Mutating a nanobody against YdaS

The target is the DNA-binding transcriptional regulator YdaS (Cro superfamily) from an unclassified Sphingomonas.

Target sequence: MDPTSSKAAGELARAVELLGGQAAVARLVGVAQPSVWKWLRRGKHLPGEHVLKLEKALQEIGSPINRHDLRPDLYPREDHAVSHDTATMEPAR

Starting nanobody, numbered sequentially along the chain: QVQLVESGGGSVQAGGSLRLSCAASGNVSSLHLMGWFRQGPGKEREGVASIITKKGTTYYTDSVKGRFTISQDNAKNTIYLQMNSLKPEDTAMYFCAGFEFRDDPSGTLRIIKYWGRGTQVTVSS

Backbone model:
């Protein structure tokens, strides 16, 4: 059982409601509304290419829902230990 | 156009309570969402609580859950923030906000924001 995936699905549903519903979110991110409906189906998720745009819109309306809530698999909660940004280092230059 | 006026701020000792009010006027029916933001000394402004005006659904930031309650009185076009068990970290200027969602000509969604002037809340230990 993956409680992180279940929590992320709930966060997406909450985000969609806050942002005015499925049709509004579809217009916000530039997709057809059936795409948003599909993301909300069991076992589905917000596509990674839309995460930051949704986060920005949520920030504008004061929601604490962020990229770590919406896609924790893509944006894990950061650990501020000394290893800091090694995972984001540029590829071999 | 929407105008928002906050009231109810003040000073209180830790553990105390305050109730904020935000009266909205103008084209209030255009708002999808209303809520409260706060900005403490040296901090960025953050969302505190919000309500979807037509549905009554409420949302809270984690640090205030169980202590703060947002509510609305549609007859008065007013939202409230009941703040209980106040802590010194709740000290901030509290702002009422309203949000209207409108299509822009490019076919995308535009978020129109309305802000009050703010009301100060100070919680002393």
């Amino acid at each position: 059982m993956d409680p992180t995936s279940s929590k992320a699905a709930g966060e997406l549903a909450r985000a969609v409601e806050l942002l005015g519903g499925q049709a509004a979110v579809a217009r916000l991110v530039g997709v057809a509304q059936p795409s948003v409906w599909k993301w909300l189906r069991r076992g589905k998720h917000l596509p990674g290419e839309h995460v930051l745009k949704l986060e920005k819109a949520l920030q504008e309306i004061g929601s604490p829902i962020n990229r770590h809530d919406l896609r924790p698999d893509l944006y894990p909660r950061e650990d501020h230990a000394v290893s800091h940004d090694t995972a984001t280092m540029e590829p071999a230059r | 156009q929407v105008q928002l006026v906050e009231s109810g701020g003040g000073s209180v000792q830790a553990g105390g309570s305050l109730r904020l009010s935000c009266a909205a006027s103008g084209n209030v029916s255009s708002l999808h969402l209303m809520g409260w933001f706060r900005q403490g000394p040296g901090k960025e402004r953050e969302g505190v609580a919000s309500i979807i005006t037509k549905k009554g659904t409420t949302y809270y930031t984690d640090s205030v859950k169980g202590r703060f309650t947002i509510s609305q009185d549609n007859a008065k076009n007013t939202i409230y923030l009941q703040m209980n068990s106040l802590k010194p970290e709740d000290t901030a200027m509290y702002f009422c906000a309203g949000f209207e969602f409108r299509d822009d000509p490019s076919g995308t969604l535009r978020i129109i924001k309305y802000w009050g002037r703010g009301t100060q809340v100070t919680v002393s230990s």

Every structure and every effect on binding described here was computed, and none was measured.

Round 1 made two CDR3 mutations in the starting design, T to P at position 108 and K to F at position 113. Predicted affinity was much lower. Position 108 only grazed the target's R27 with either residue. K113 had been at the edge of the target's E60, and the phenylalanine packed against it, but without a positive charge to complement the glutamate. The loop gained backbone hydrogen bonds to R27, while the binder's D103 stopped packing on that arginine and its I111 lost the target's A57. Either mutation could have been responsible, and neither was kept.

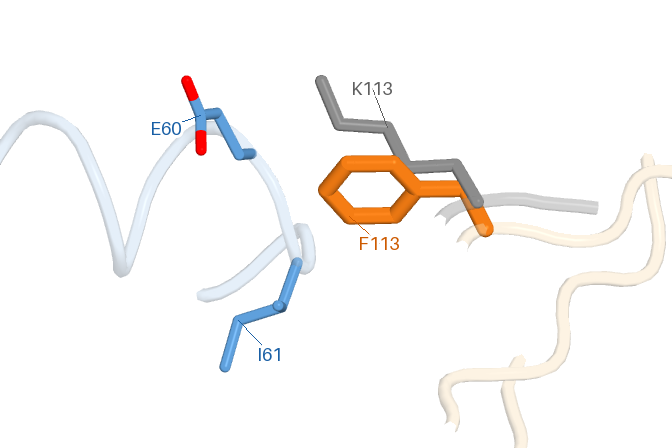
K to F at position 113 beside target E60 and I61, with the old side chain in gray, the new one in orange and target residues in blue. In every panel, a dashed line is a polar contact in that particular model; some don't hold up in repeat predictions, and the text doesn't count them.

Round 2 changed three CDR3 residues: F to W at position 99, D to Y at position 103 and L to P at position 109. Together they were predicted to diminish binding sharply. W99 still packed on the target's I61 and added a hydrogen bond to the backbone of E60. Y103 lay against the target's A24, R27 and L28 and made a backbone hydrogen bond to R27, but the aspartate's salt bridge was gone. P109 touched R27 and L28, where the leucine had covered A24 and L28. The whole pose shifted, and the binder's Y59 lost its hydrogen bond to the target's E17. Two larger rings and a proline may have been more than the loop could accommodate in its original position.

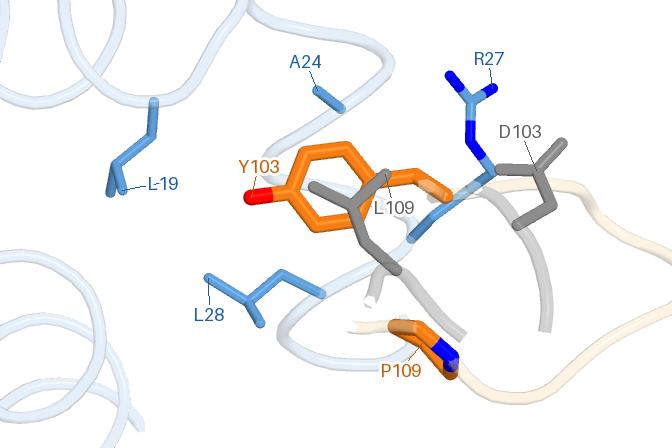
D to Y at position 103 and L to P at position 109, with target L19, A24, R27 and L28.

Round 3 tried T to G at position 57, in CDR2, and predicted affinity was essentially unchanged. The threonine had hydrogen bonded to the target's E17. Glycine made no lasting contact, while the binder's nearby I52 picked up packing on the target's L18. That hydrogen bond was apparently worth little, or the new packing made up for it. The starting design remained the current lead.

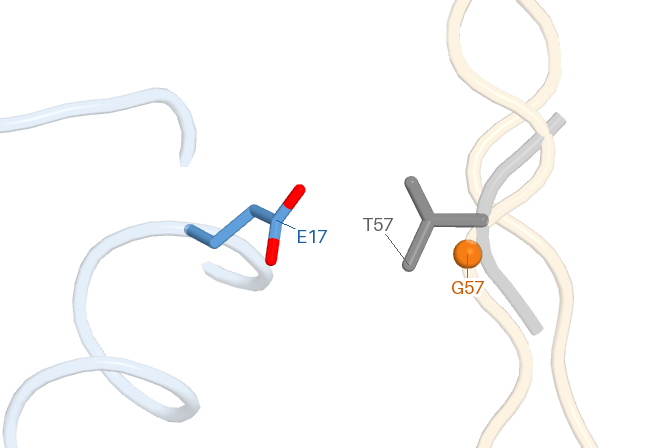
T to G at position 57, with target E17.

Round 4 was F to Y at position 101, in CDR3, which was expected to enhance affinity. The phenylalanine had packed on the target's L19, G20 and I61. Tyrosine kept all of that, extended the packing to L18 and formed a hydrogen bond to the L18 backbone. Since the two residues differ only by a hydroxyl, the likely explanation is that the ring stayed on its nonpolar patch while the hydroxyl found a polar partner at the edge. The Y101 design became the current lead.

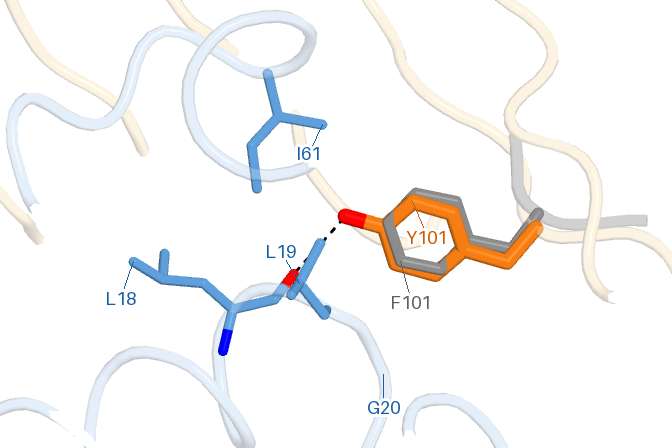
F to Y at position 101, with target L18, L19, G20 and I61.

In round 5, F to H at position 99 gave a lower predicted affinity. In the current lead, this CDR3 phenylalanine packed on the target's E60 and I61, whereas histidine reached only I61. A smaller, more polar ring is probably a poorer cover for an isoleucine side chain, so F99 stayed.

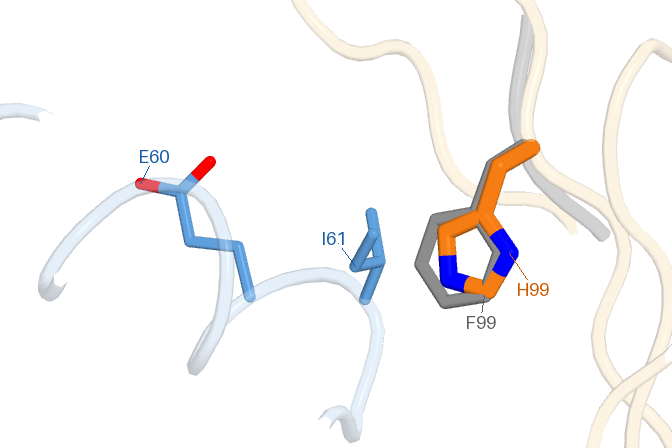
F to H at position 99, with target E60 and I61.

Round 6 combined D to T at position 104 with T to G at position 108, both in CDR3. The pair was predicted to boost binding. The contacts do not explain this, because position 104 had no consistent partner before or after, and position 108 went on merely brushing the target's R27. Glycine may have let the loop adopt a more comfortable backbone shape, but the effect cannot be assigned to either mutation. Both were carried forward into the current lead.

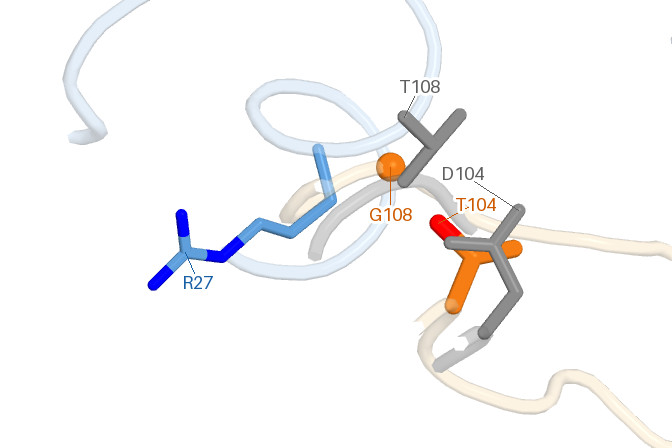
T to G at position 108 and D to T at position 104, with target R27.

Round 7 repeated F to H at position 99, now with T104 and G108 in place, and predicted affinity was far lower. Once again the histidine held on to the target's I61 and lost the packing on E60. The contacts do not show why the penalty was larger this time, but both backgrounds favored the more hydrophobic phenylalanine.

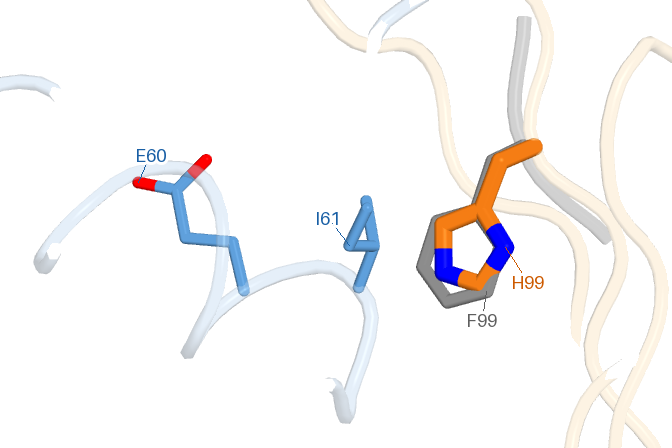
F to H at position 99, shown against target E60 and I61.

Round 8 made the reversal Y to F at position 101, which was expected to reduce affinity. The phenylalanine packed on the target's L19, G20 and I61 but gave up both the packing on L18 and the hydrogen bond to its backbone. The binder's L33, in CDR1, also lost contact with L18. Its neighbor H32 took over hydrogen bonding to that backbone, apparently without making up the difference. This agreed with round 4 on the value of the hydroxyl, and Y101 was retained.

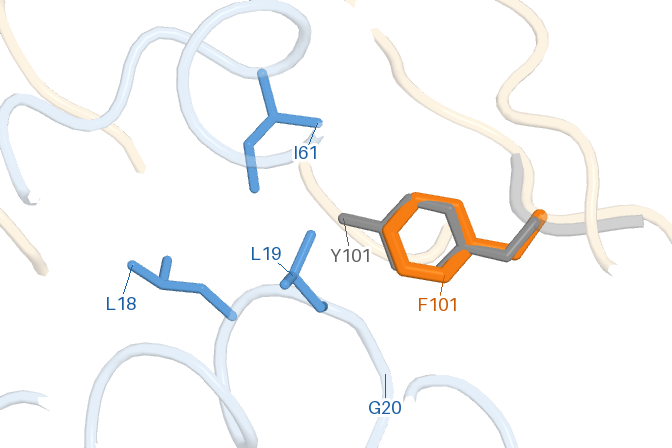
Y to F at position 101, with target L18, L19, G20 and I61.

Round 9 paired Y to A at position 101 with L to F at position 109. Predicted affinity came out much lower. Alanine made only glancing contact with the target's L19 and A24, leaving behind the tyrosine's hydrogen bond and its packing across L18, L19 and G20. F109 met the same target residues as the leucine had, A24, R27 and L28, while the binder's I111 lost A57. New contacts from the binder's H32 to L18 and L19, and from its K55 to E17, did not compensate. Removing the ring at 101 is the most plausible cause, although the bulkier residue at 109 may have contributed.

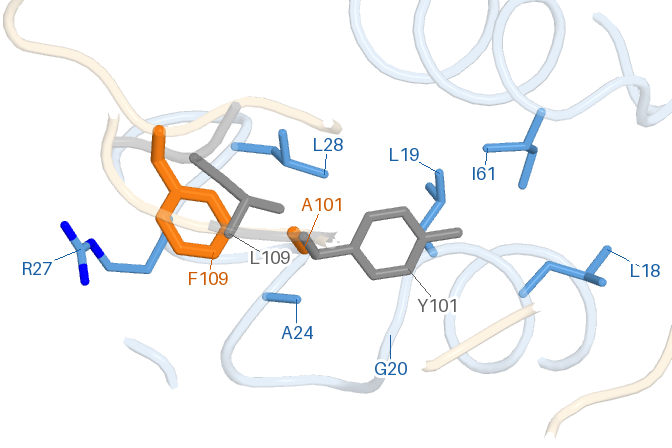
L to F at position 109 and Y to A at position 101, with target L18, L19, G20, A24, R27, L28 and I61.

Round 10 moved to CDR2 with I to Y at position 52 and T to I at position 57. These were predicted to diminish binding greatly. I52 had packed on the target's E17, but the larger tyrosine hardly reached it, and position 57 was only in marginal contact with E17 either way. The binder's Y59 also lost its hydrogen bond to that glutamate. Position 57 had tolerated glycine, which puts some suspicion on the bulk at 52, but an isoleucine at 57 was never tested alone. The current lead stayed as it was.

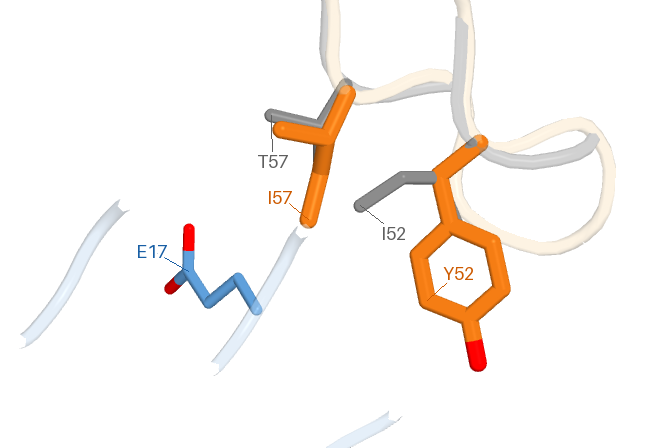
I to Y at position 52 and T to I at position 57 near target E17, with the old binder superimposed on the new pose.

With G to P at position 108 in round 11, predicted affinity was lower. Glycine had lightly touched the target's R27, and proline added only a similarly faint contact with L28, so the contacts offer little explanation. Proline restricts the backbone and has no amide hydrogen to donate, which may suit this part of CDR3 poorly. That would also fit round 1, which included the same proline. G108 was kept.

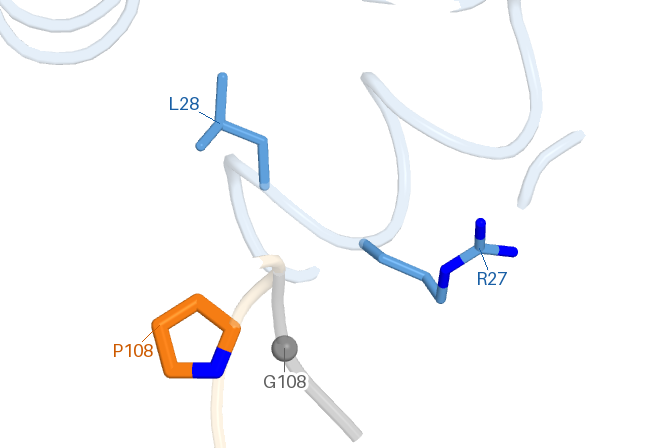
G to P at position 108, with target R27 and L28.

Round 12 made three CDR3 mutations: L to A at position 109, I to G at position 111 and K to R at position 113. The set was expected to reduce affinity severely. The complex could not be modelled with confidence, so there are no new contacts to interpret. In the current lead, L109 covered the target's A24, R27 and L28, I111 covered A57, E60 and I61, and K113 just reached E60. Stripping away two hydrophobic side chains seems a likelier cause than exchanging one positive residue for another, though the three were not separated.

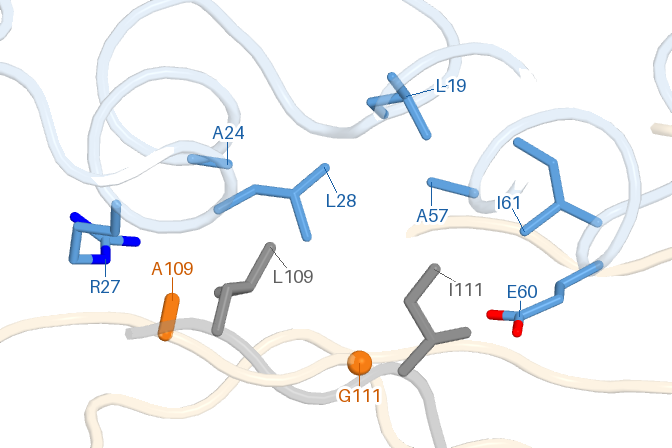
L to A at position 109 and I to G at position 111, with target L19, A24, R27, L28, A57, E60 and I61.

Round 13 tested L to I at position 109, and this was predicted to diminish binding. Isoleucine still packed on the target's A24 and R27 but no longer on L28. The two side chains have the same size and similar hydrophobicity, so shape probably mattered: isoleucine branches next to the backbone, while leucine branches farther out, where it could meet L28. The leucine remained.

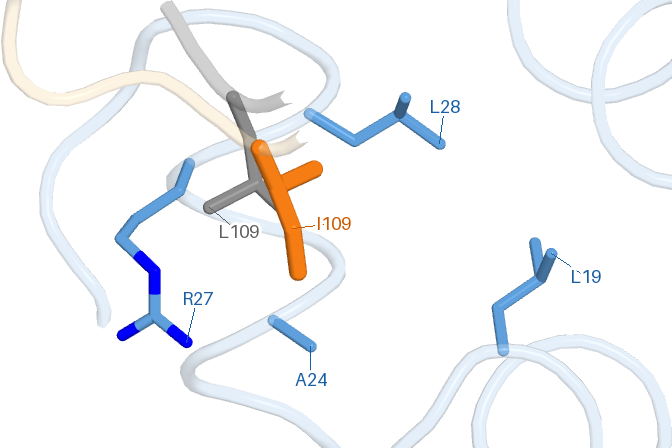
L to I at position 109, with target L19, A24, R27 and L28.

Round 14 introduced T to E at position 57 and Y to L at position 59, both in CDR2. Predicted affinity stayed about the same. E57 put a negative charge close to the target's E17, which would normally be unfavorable. L59 lost the tyrosine's hydrogen bond to E17, kept its packing on R14 and L18, and also reached the target's S63 and P64. Contact with L18 was gained by the binder's I52 and lost by its L33. The gains and losses may have cancelled, or this region may simply be permissive. Neither mutation was adopted.

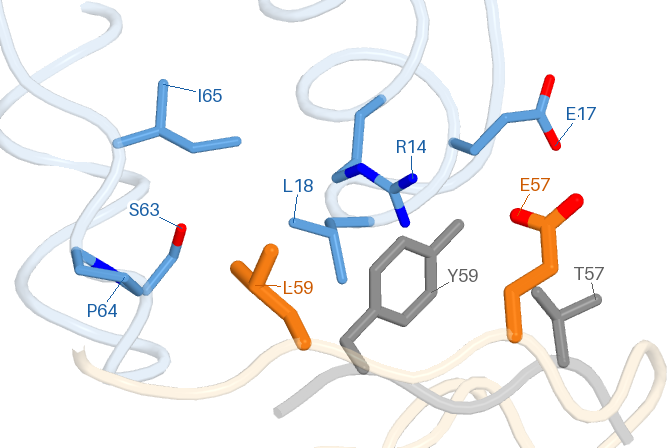
Y to L at position 59 and T to E at position 57, with target R14, E17, L18, S63, P64 and I65.

Round 15 brought together H to N at position 32 in CDR1, with D to P at position 103 and R to E at position 110 in CDR3. Predicted affinity was higher. Positions 32 and 110 had no persistent target contact before or after. D103, which formed a salt bridge with the target's R27 in the starting design, was by now scarcely touching it. Proline packed against that arginine, and the binder's G107 gained a backbone hydrogen bond to it. The proline may have held the loop in a shape that suits R27, but it cannot be given the credit over the other two mutations. All three went into the current lead.

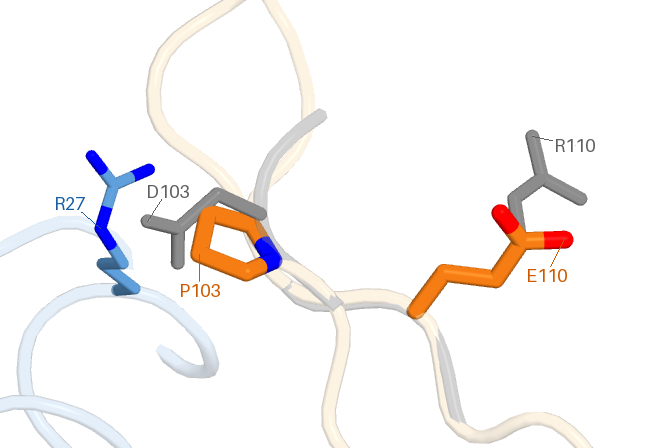
D to P at position 103 and R to E at position 110, with target R27.

Round 16 tried T to H at position 57 with K to N at position 113, and there was no appreciable change in predicted affinity. T57 was hydrogen bonded to the target's E17 in this background, and histidine kept that bond while adding packing. K113 had been forming a salt bridge with the target's E60, which asparagine did not replace, although the binder's F99 gained packing there. The salt bridge thus looked either minor or replaceable. The current lead was unchanged.

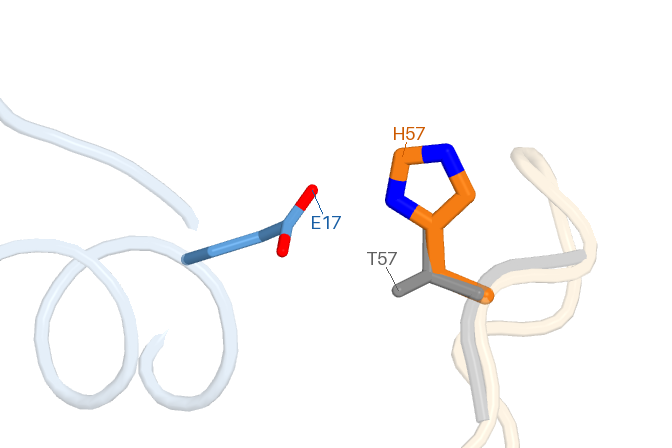
T to H at position 57, with target E17.

Round 17 was Y to F at position 59, which left predicted affinity at about the same level. Phenylalanine kept the packing on the target's R14 and L18 and rested against E17 instead of hydrogen bonding to it. The binder's T57 also gained packing on E17. Unlike the hydroxyl at 101, this one appeared dispensable, perhaps because a flexible glutamate can readily hydrogen bond to water or to other side chains. Y59 stayed.

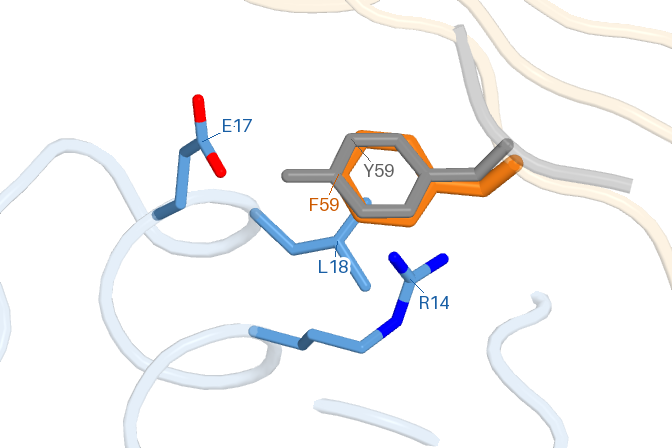
Y to F at position 59, with target R14, E17 and L18.

The best design overall was the one from round 15. It carried H to N at position 32, F to Y at position 101, D to P at position 103, D to T at position 104, T to G at position 108 and R to E at position 110. Its predicted affinity was far higher than that of the starting design, and its interface was modelled with confidence.

Final sequence: QVQLVESGGGSVQAGGSLRLSCAASGNVSSLNLMGWFRQGPGKEREGVASIITKKGTTYYTDSVKGRFTISQDNAKNTIYLQMNSLKPEDTAMYFCAGFEYRPTPSGGLEIIKYWGRGTQVTVSS

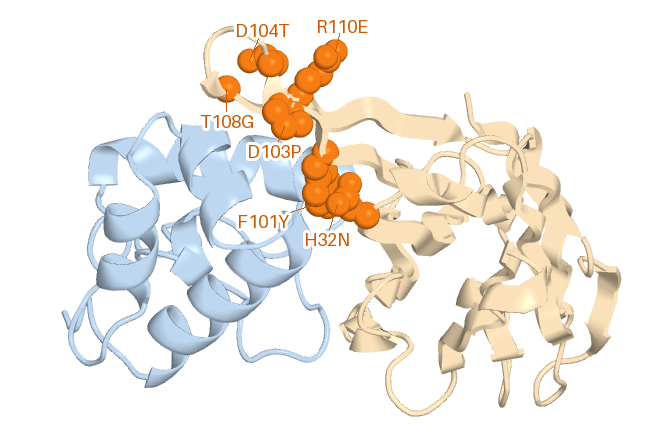
The whole final complex, with the target in pale blue, the binder in pale orange and the side chains that differ from the start as orange spheres.

Against this target, the predictions favor a largely hydrophobic CDR3 surface with one well-placed hydroxyl. The best-supported choices are tyrosine at 101, covering the target's L18 to G20 and hydrogen bonding to the L18 backbone, phenylalanine at 99 against I61, and leucine at 109 across A24, R27 and L28. The binder's I111, L33 and framework F37 complete the packing around the target's I61, although none was tested alone. Around the target's R27, the favored loop has proline at 103 and glycines at 107 and 108, offering packing and backbone hydrogen bonds in place of a salt bridge.

The contacts with the target's E17 and E60 look more negotiable. Position 57 accepted very different residues, position 59 accepted nonpolar ones that still packed on R14 and L18, and the K113 salt bridge could be traded away. The predictions argue against histidine at 99, loss of the hydroxyl at 101, proline at 108 and isoleucine at 109. On the less certain evidence of combined mutations, they also argue against adding bulk at 52 or cutting back the side chains at 101, 109 and 111.